Target: DUF5615 domain-containing protein, from Pseudomonadota: MKPALLVNENFPVPSLRRLRDAGLTVESVQEIMPGASDTAVMAHARQHRLWVVTFDRDYGELVFARGEPAPPAIVYLRQEAYPPARPAELILALLDEPERIAGKFVTVTQRSVRVRDLPAQQKSP
Starting binder, a minibinder of 65 residues: QKKRKKSKKELLAELYDYLVFLKSFKLLIKMFFANGKGGDYEVEFPKKYMKEIKKEAKEEVKKLQ

Computed backbone of the complex, before any changes:
């Protein structure tokens, strides 16, 4: 099952187009909630079960250090610059096995992939 | 310096860069999926394979000329 994505505000248009052309459901912060805080972006992603794709290091701090409830997955693309279509290539490669990404905070650098389990949401009946 | 138009040489260099990226990242992802354990972990692409990947990419670009 292919996940639905929420890409952050500065996600390159060529990559957004490439992901949508590949048949993925992709929402864009730039299109639907420009200027929204990271907290608001995460809340929207949780409610709509969207995987967050971001270049912003602050998402890790929010979920691990500050304990904000996490969306179903976060993919953090960490590199100084990407050719405009490169983010889409990275995402498509990771989605070959989406079960390995679900529930995770994934950091992609030029030469590494790091995975951390997203914090479990505590919910008392 | 025209940022809108790209020479053939620039296009071939971009293709080379793309092939190096694609080959190295495909390998990195395969290594990552092979180590799919729970918990926190990291897989790093070994630098020694980069030389071999660059050689392959260069030869593939040469075949397209």
């Amino acid at each position: 099952m292919k996940p639905a994505l929420l890409v952050n505000e500065n996600f390159p248009v060529p990559s957004l187009r490439r992901l949508r052309d590949a048949g993925l459901t992709v929402e864009s912060v730039q299109e639907i909630m420009p200027g929204a805080s990271d907290t608001a972006v995460m809340a929207h992603a949780r409610q709509h079960r969207l995987w967050v794709v971001t270049f912003d290091r602050d998402y890790g701090e929010l979920v691990f250090a500050r304990g904000e409830p996490a969306p179903p997955a976060i993919v953090y693309l960490r590199q100084e610059a990407y050719p405009p279509a490169r983010p889409a290539e990275l995402i498509l490669a990771l989605l070959d096995e989406p079960e390995r990404i679900a529930g995770k905070f994934v950091t992609v650098t030029q030469r590494s992939v790091r995975v951390r389990d997203l914090p479990a949401q505590q919910k008392s009946p | 310096q025209k940022k809108r138009k790209k020479s053939k040489k620039e296009l071939l260099a971009e293709l080379y860069d793309y092939l190096v990226f694609l080959k190295s990242f495909k390998l990195l992802i395969k290594m990552f999926f092979a180590n799919g354990k729970g918990g926190d972990y990291e897989v790093e692409f070994p630098k020694k394979y980069m030389k071999e990947i660059k050689k392959e990419a260069k030869e593939e670009v040469k075949k397209l000329q």

Every structure and binding outcome described here was computed, the outcomes being estimated from predicted interface scores, and none has been measured.

## Round 1: positions 25, 36, 41 and 44

The first edit, Phe25Ala/Gly36Pro/Tyr41Gly/Glu44Val, ranked worse than the starting design in the prediction, so the start remained the baseline. Phe25, on the binder's first helix, had packed on the target's Leu90, Ala93 and Val108; Ala25 made only slight contact there. On the binder's first strand, Tyr41 had packed on the target's Val115, and Gly41 kept only the backbone pairing with that residue. Loss of nonpolar and aromatic surface probably contributed, though the four changes cannot be separated.

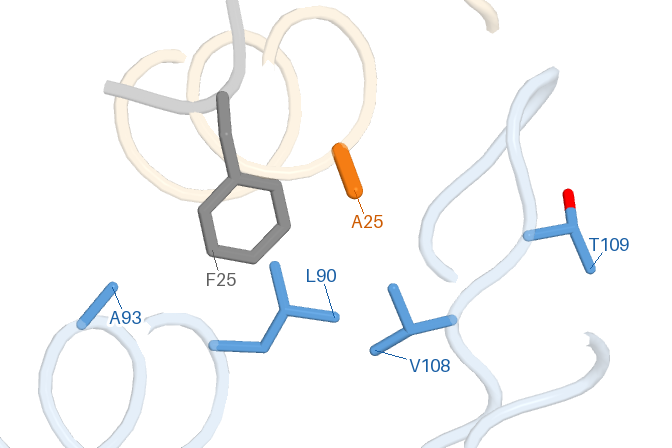
Phe25Ala, with the old side chain in gray, the new one in orange and the target's Leu90, Ala93, Val108 and Thr109 in blue. The close-ups each come from a single predicted structure, whose polar contacts are dashed; some don't hold up in repeat predictions, and the text doesn't count them.

## Round 2: positions 28, 29, 32 and 40

Leu28Gln/Ile29Val/Phe32Tyr/Asp40Ser came out far behind the baseline in the prediction, and the start was kept. In the baseline, Leu28 packed on the target's Arg111, Ser112 and Val113, Ile29 on Ala93 and Leu94, and Phe32 on Ile101, Val113 and Val115. In the loop after this helix, Asp40 formed a salt bridge with Arg116, and its side chain hydrogen-bonded to the backbone of Asp117. The variant had no reliable predicted placement, so its new contacts cannot be read. Adding polar groups at 28 and 32 and removing the charge at 40 may all have hurt.

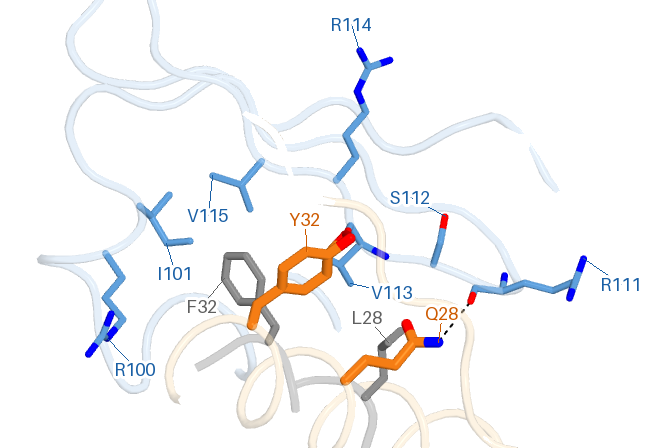
Leu28Gln and Phe32Tyr, shown with the target's Arg100, Ile101, Arg111, Ser112, Val113, Arg114 and Val115.

## Round 3: position 47

Lys47Tyr left the predicted ranking about the same, and the baseline did not change. Residue 47 lies on the binder's second helix and had no steady contact with the target either as Lys or as Tyr. That probably explains why exchanging a charged side chain for an aromatic one mattered so little.

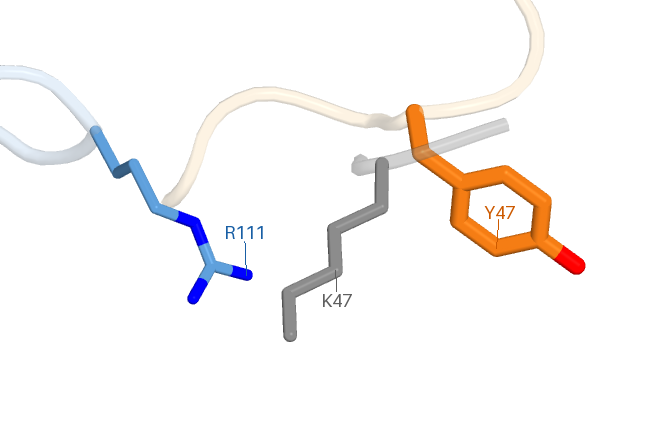
Lys47Tyr, shown with the target's Arg111.

## Round 4: positions 22 and 40

Leu22Lys/Asp40Lys was expected to be a stronger binder than the start and became the new baseline, carrying both edits forward. Leu22, on the first helix, had no steady target contact, whereas Lys22 formed a salt bridge with the target's Glu89. Lys40 gave up Asp40's salt bridge and hydrogen bond and placed like charge near Arg116, though it still packed there. The new charge pair at 22 is the likelier source of the gain, but the two edits were not tested apart.

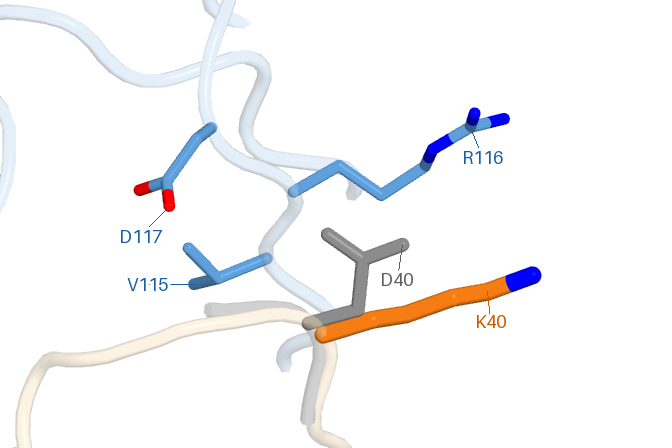
Asp40Lys, shown with the target's Val115, Arg116 and Asp117.

## Round 5: positions 25 and 41

Phe25Leu/Tyr41Gly was predicted to bind about as well as the baseline and was not carried forward. Leu25 still packed on the target's Leu90 and Ala93 but no longer on Val108 or Gln110. Gly41 kept the backbone pairing with Val115 while losing the ring's packing. Elsewhere, the binder's Glu44 gained a salt bridge with Arg111, and Lys40 lost its contact with Arg116. These shifts may have offset one another.

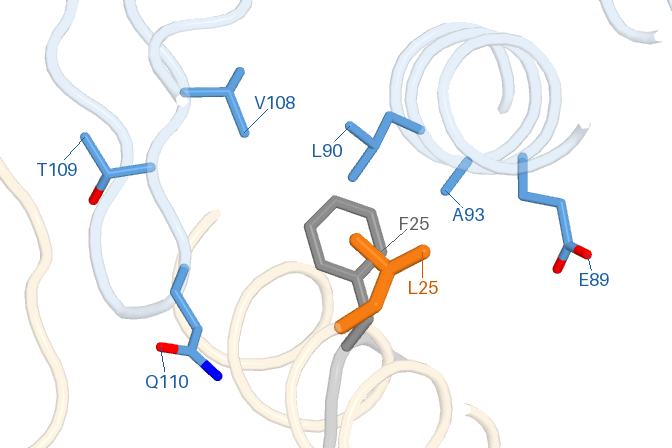
Phe25Leu, shown with the target's Glu89, Leu90, Ala93, Val108, Thr109 and Gln110.

## Round 6: positions 28 and 50

Leu28Ile/Met50Phe was disfavored by the calculation, and the baseline stood. Ile28 kept Leu28's packing on the target's Arg111, Ser112 and Val113. On the second helix, Met50 had only grazed Arg111, and Phe50 had no steady contact. Nearby, Ile29 stopped packing on Ala93. The contacts do not clearly explain the drop, since Leu and Ile are alike in size and polarity and little was lost at 50.

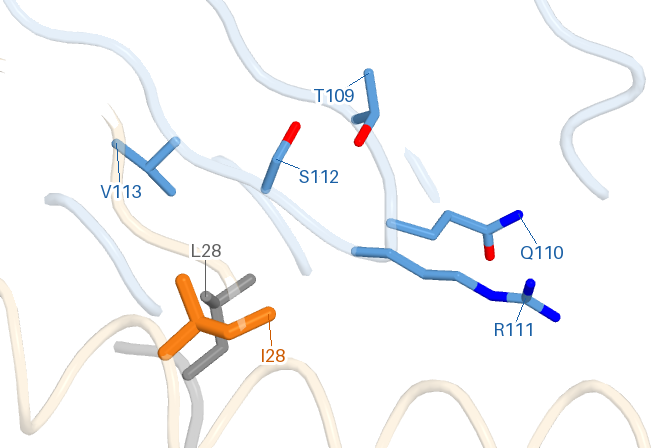
Leu28Ile, shown with the target's Thr109, Gln110, Arg111, Ser112 and Val113.

## Round 7: positions 21, 40, 44 and 50

Phe21Tyr/Lys40Arg/Glu44Gln/Met50Ala was predicted to destabilize the complex greatly, so none of it was kept. Phe21, on the first helix, had packed on the target's Arg86, Glu89, Leu90 and Gln110; Tyr21 kept only Arg86. Lys22 also lost its salt bridge with Glu89, while Arg40 still sat near the like-charged Arg116. The extra polar group on Tyr21 may suit this partly nonpolar surface poorly, but the other edits share the uncertainty.

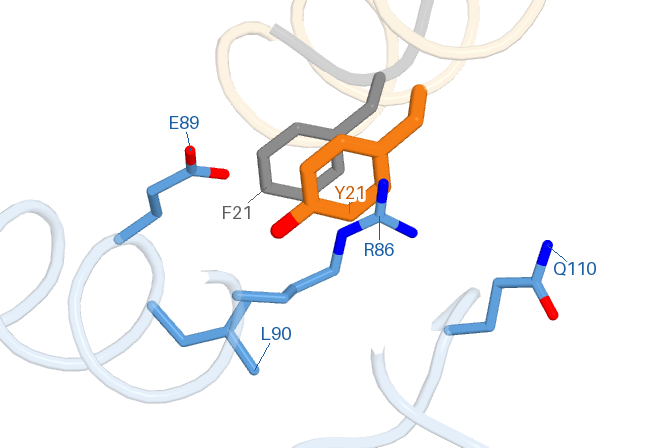
Phe21Tyr, shown with the target's Arg86, Glu89, Leu90 and Gln110.

## Round 8: positions 28 and 33

Leu28Pro/Phe33Arg ranked far worse in the prediction, leaving the baseline in place. Phe33, near the end of the first helix, had packed on the target's Leu94, Asp96, Glu97 and Arg100, while Leu28 packed on Arg111, Ser112 and Val113. No trustworthy arrangement was predicted for the variant. Proline tends to disrupt helices, which may be part of the reason, but Arg33 arrived at the same time.

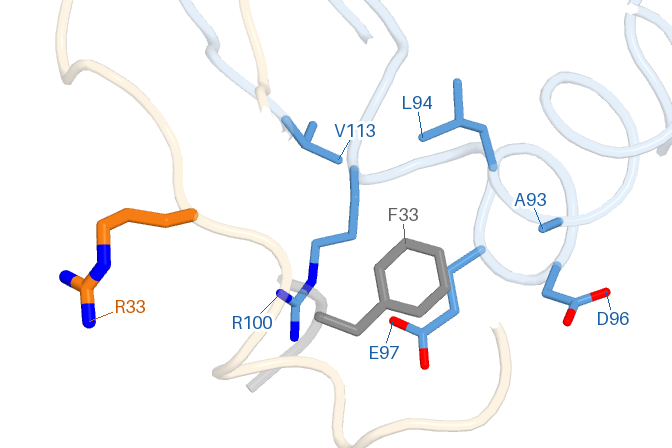
Phe33Arg, with the variant laid onto the earlier design's pose, shown with the target's Leu94, Asp96, Glu97, Arg100, Ala93 and Val113.

## Round 9: position 24

Ser24Asp, a single edit, fell far behind in the prediction, and the baseline kept Ser24. This first-helix residue had no steady target contact, and the variant's position on the target could not be predicted with confidence. The contacts therefore do not explain the result. An added negative charge could have acted indirectly, but nothing in the model shows how.

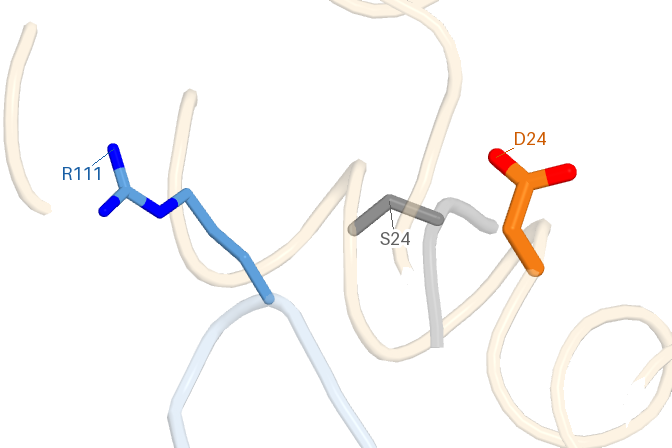
Ser24Asp, shown with the target's Arg111.

## Round 10: positions 18, 41, 44 and 45

Tyr18Arg/Tyr41Phe/Glu44Asn/Phe45Val was expected to be a weaker binder, and the baseline was retained. Tyr18 had hydrogen-bonded to the target's Glu89, but Arg18 made only slight contact with it, and Lys22 lost its salt bridge to the same residue. Phe41 preserved both the packing and the backbone pairing with Val115. Val45 kept its backbone pairing with Arg111 but lost the packing. Weaker polar contact with Glu89 is one plausible cause within this group of edits.

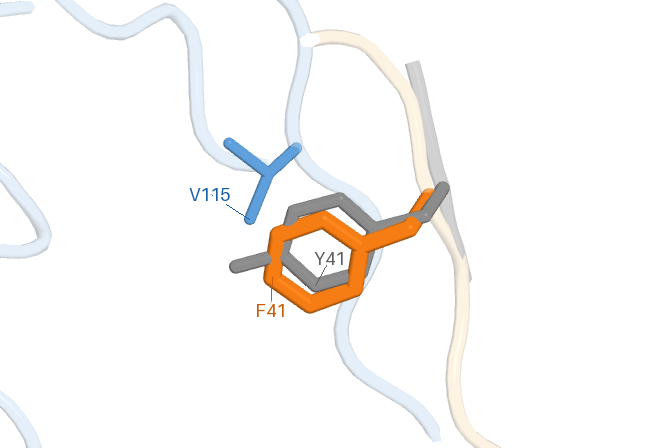
Tyr41Phe, shown with the target's Val115.

## Round 11: position 21

Phe21Trp ranked about level with the baseline in the prediction and was not adopted. Trp21 still packed on the target's Arg86, Glu89 and Leu90, though contact with Gln110 was gone. Glu42, on the binder's strand, gained packing and a hydrogen bond to Ser112, while Phe25 lost Gln110. A second large aromatic side chain could apparently serve at this position.

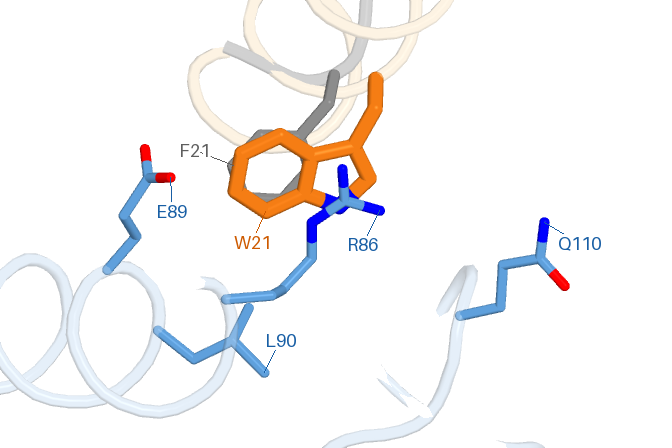
Phe21Trp, shown with the target's Arg86, Glu89, Leu90 and Gln110.

## Round 12: positions 29, 35, 43 and 50

Ile29Trp/Asn35Tyr/Val43Tyr/Met50Gln was strongly disfavored by the calculation, and the baseline was unchanged. Trp29 left the target's Ala93 and reached Ile101, Val113 and Val115 while still packing on Leu94. Tyr43 lost the strand's backbone pairing with Val113, Lys22 lost its salt bridge with Glu89, and the whole binder shifted. The much larger side chain at 29 may have forced some of that movement, though the edits came together.

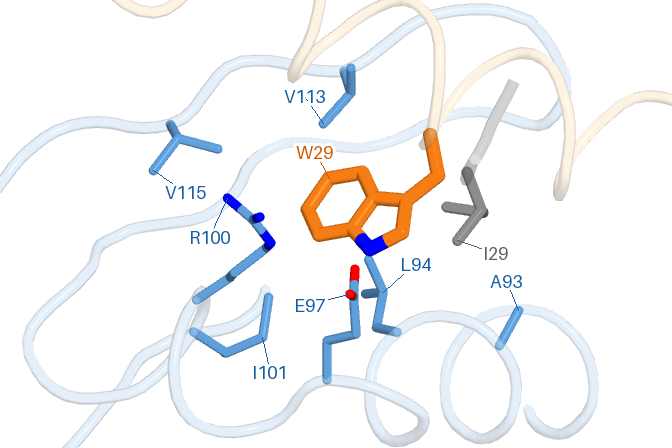
Ile29Trp, shown with the target's Ala93, Leu94, Glu97, Arg100, Ile101, Val113 and Val115.

## Round 13: position 25

Phe25Leu, now made alone, came out ahead in the prediction and joined the baseline. Leu25 kept its packing on the target's Leu90 and Ala93 without Val108 or Gln110. Tyr18 gained packing on Glu89, and Phe32 on Leu94 and Arg100. A smaller nonpolar side chain seems sufficient here. Since the same edit with Tyr41Gly had shown no gain, Tyr41's side chain appears to be worth keeping.

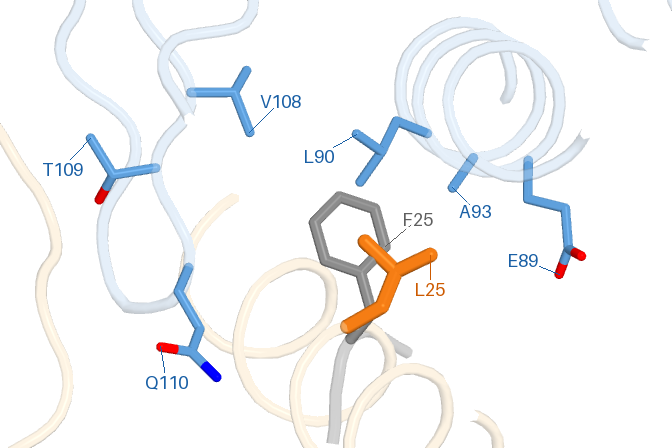
Phe25Leu made alone, shown with the target's Glu89, Leu90, Ala93, Val108, Thr109 and Gln110.

## Round 14: position 44

Glu44Lys made little difference to the predicted ranking, and Glu44 stayed in the baseline. This strand residue had packed on the target's Arg111 and Ser112 and formed a salt bridge with Arg111. Lys44 kept the packing but put like charge beside Arg111. The salt bridge therefore seems to have contributed little overall.

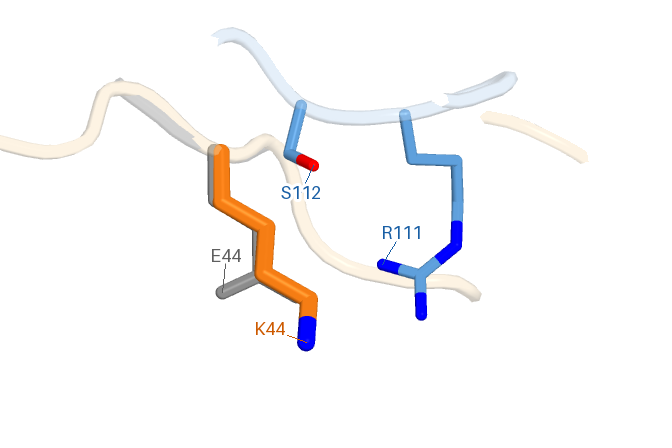
Glu44Lys, shown with the target's Arg111 and Ser112.

## Round 15: positions 25, 32, 42 and 44

Leu25Asp/Phe32Leu/Glu42Ile/Glu44Asp was predicted to be a far weaker binder, and the baseline held. Leu25 had packed on the target's Leu90 and Ala93. Phe32 had packed on Leu94, Arg100, Ile101, Val113 and Val115, with its backbone hydrogen-bonded to Arg100. The variant's placement was too uncertain to compare contacts. A charge at 25, against a nonpolar patch, is a likely contributor, but not an isolated one.

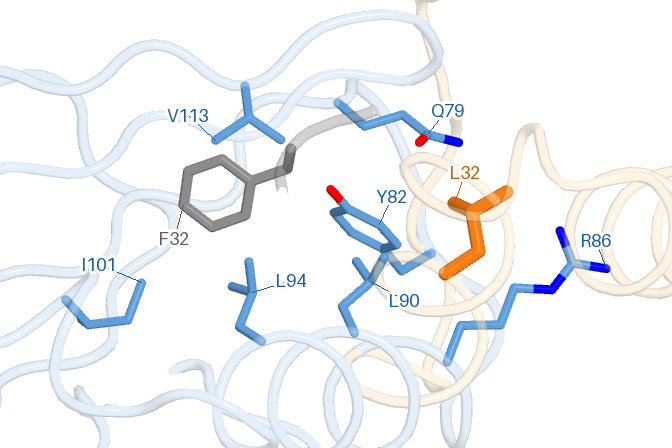
Phe32Leu, with the variant laid onto the earlier design's pose, shown with the target's Gln79, Tyr82, Arg86, Leu90, Leu94, Ile101 and Val113.

## Round 16: positions 21, 25, 39 and 43

Phe21Glu/Leu25Phe/Gly39Gln/Val43Met ranked far below the baseline in the prediction and was set aside. Phe21 had packed on the target's Arg86, Glu89 and Leu90, and Val43 had paired with Val113 through its backbone and packed on it. Again, the variant had no dependable predicted pose. Glu21 would bring negative charge close to Glu89, a plausible but unisolated cause.

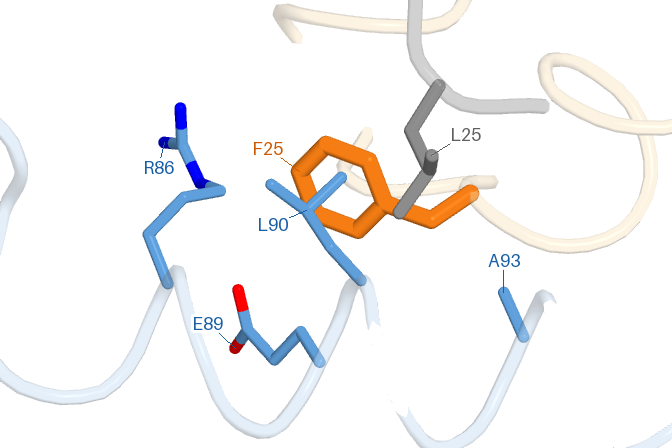
Leu25Phe, shown with the target's Arg86, Glu89, Leu90 and Ala93.

## Round 17: positions 2, 29, 44 and 45

Lys2Asn/Ile29Met/Glu44Lys/Phe45Val was predicted to stabilize the complex relative to the baseline, and all four edits were carried forward. Met29 still packed on the target's Ala93 and Leu94, and Val45 kept both its packing on Arg111 and its backbone hydrogen bonds there. Lys44 lost the salt bridge with Arg111 but packed on Ser112, and residue 2 had no steady contact before or after. Binder Lys37 also moved away from the like-charged Arg100, which may have helped; no single edit can be credited.

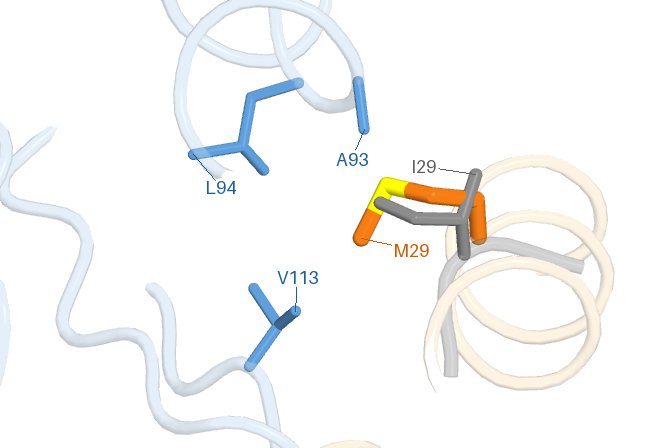
Ile29Met, shown with the target's Ala93, Leu94 and Val113.

## The final design

The design from round 17 was the overall best, and its predicted ranking was far better than the start's: QNKRKKSKKELLAELYDYLVFKKSLKLLMKMFFANGKGGKYEVKVPKKYMKEIKKEAKEEVKKLQ

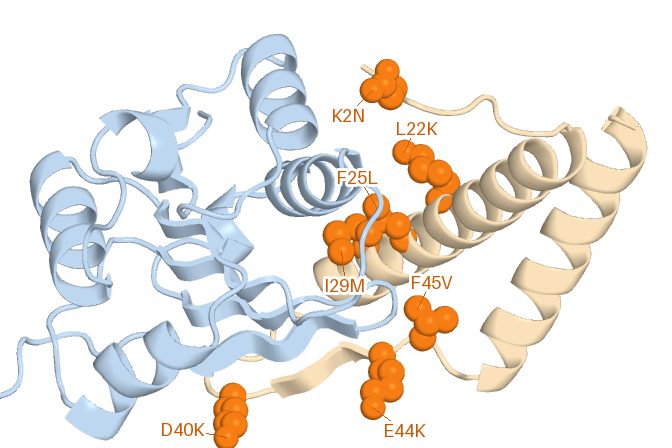
The whole final complex, with the target in pale blue, the binder in pale orange and the side chains that differ from the start as orange spheres.

## What this target wants from a binder

The predictions favor a nonpolar face on the binder's first helix, set against the target's Leu90, Ala93, Leu94, Ile101 and Val113. Leu25 had the clearest support, having improved the ranking alone. Position 21 suited Phe or Trp; Tyr and Glu appeared only in groups that fared badly. Leu28, Phe32 and Phe33 are best kept, although every alternative there was tested alongside other edits. Position 29 accepted Met within a successful group, while Val and Trp came in unsuccessful ones.

Around this core, Lys22 and Tyr18 suit the target's Glu89, Lys22 through a salt bridge and Tyr18 through a hydrogen bond. Lys40 belonged to a favored pair despite sitting near Arg116, so its own value is unclear. On the strand, the backbone pairing of residues 41, 43 and 45 with the target's Val115, Val113 and Arg111 is worth preserving, as is an aromatic side chain at 41. Position 44 tolerated Glu or Lys, and 45 could be Val in the right company.

What the predictions advise against is charge in the nonpolar helix face, proline within that helix, and Asp at 24, where the penalty was large but unexplained.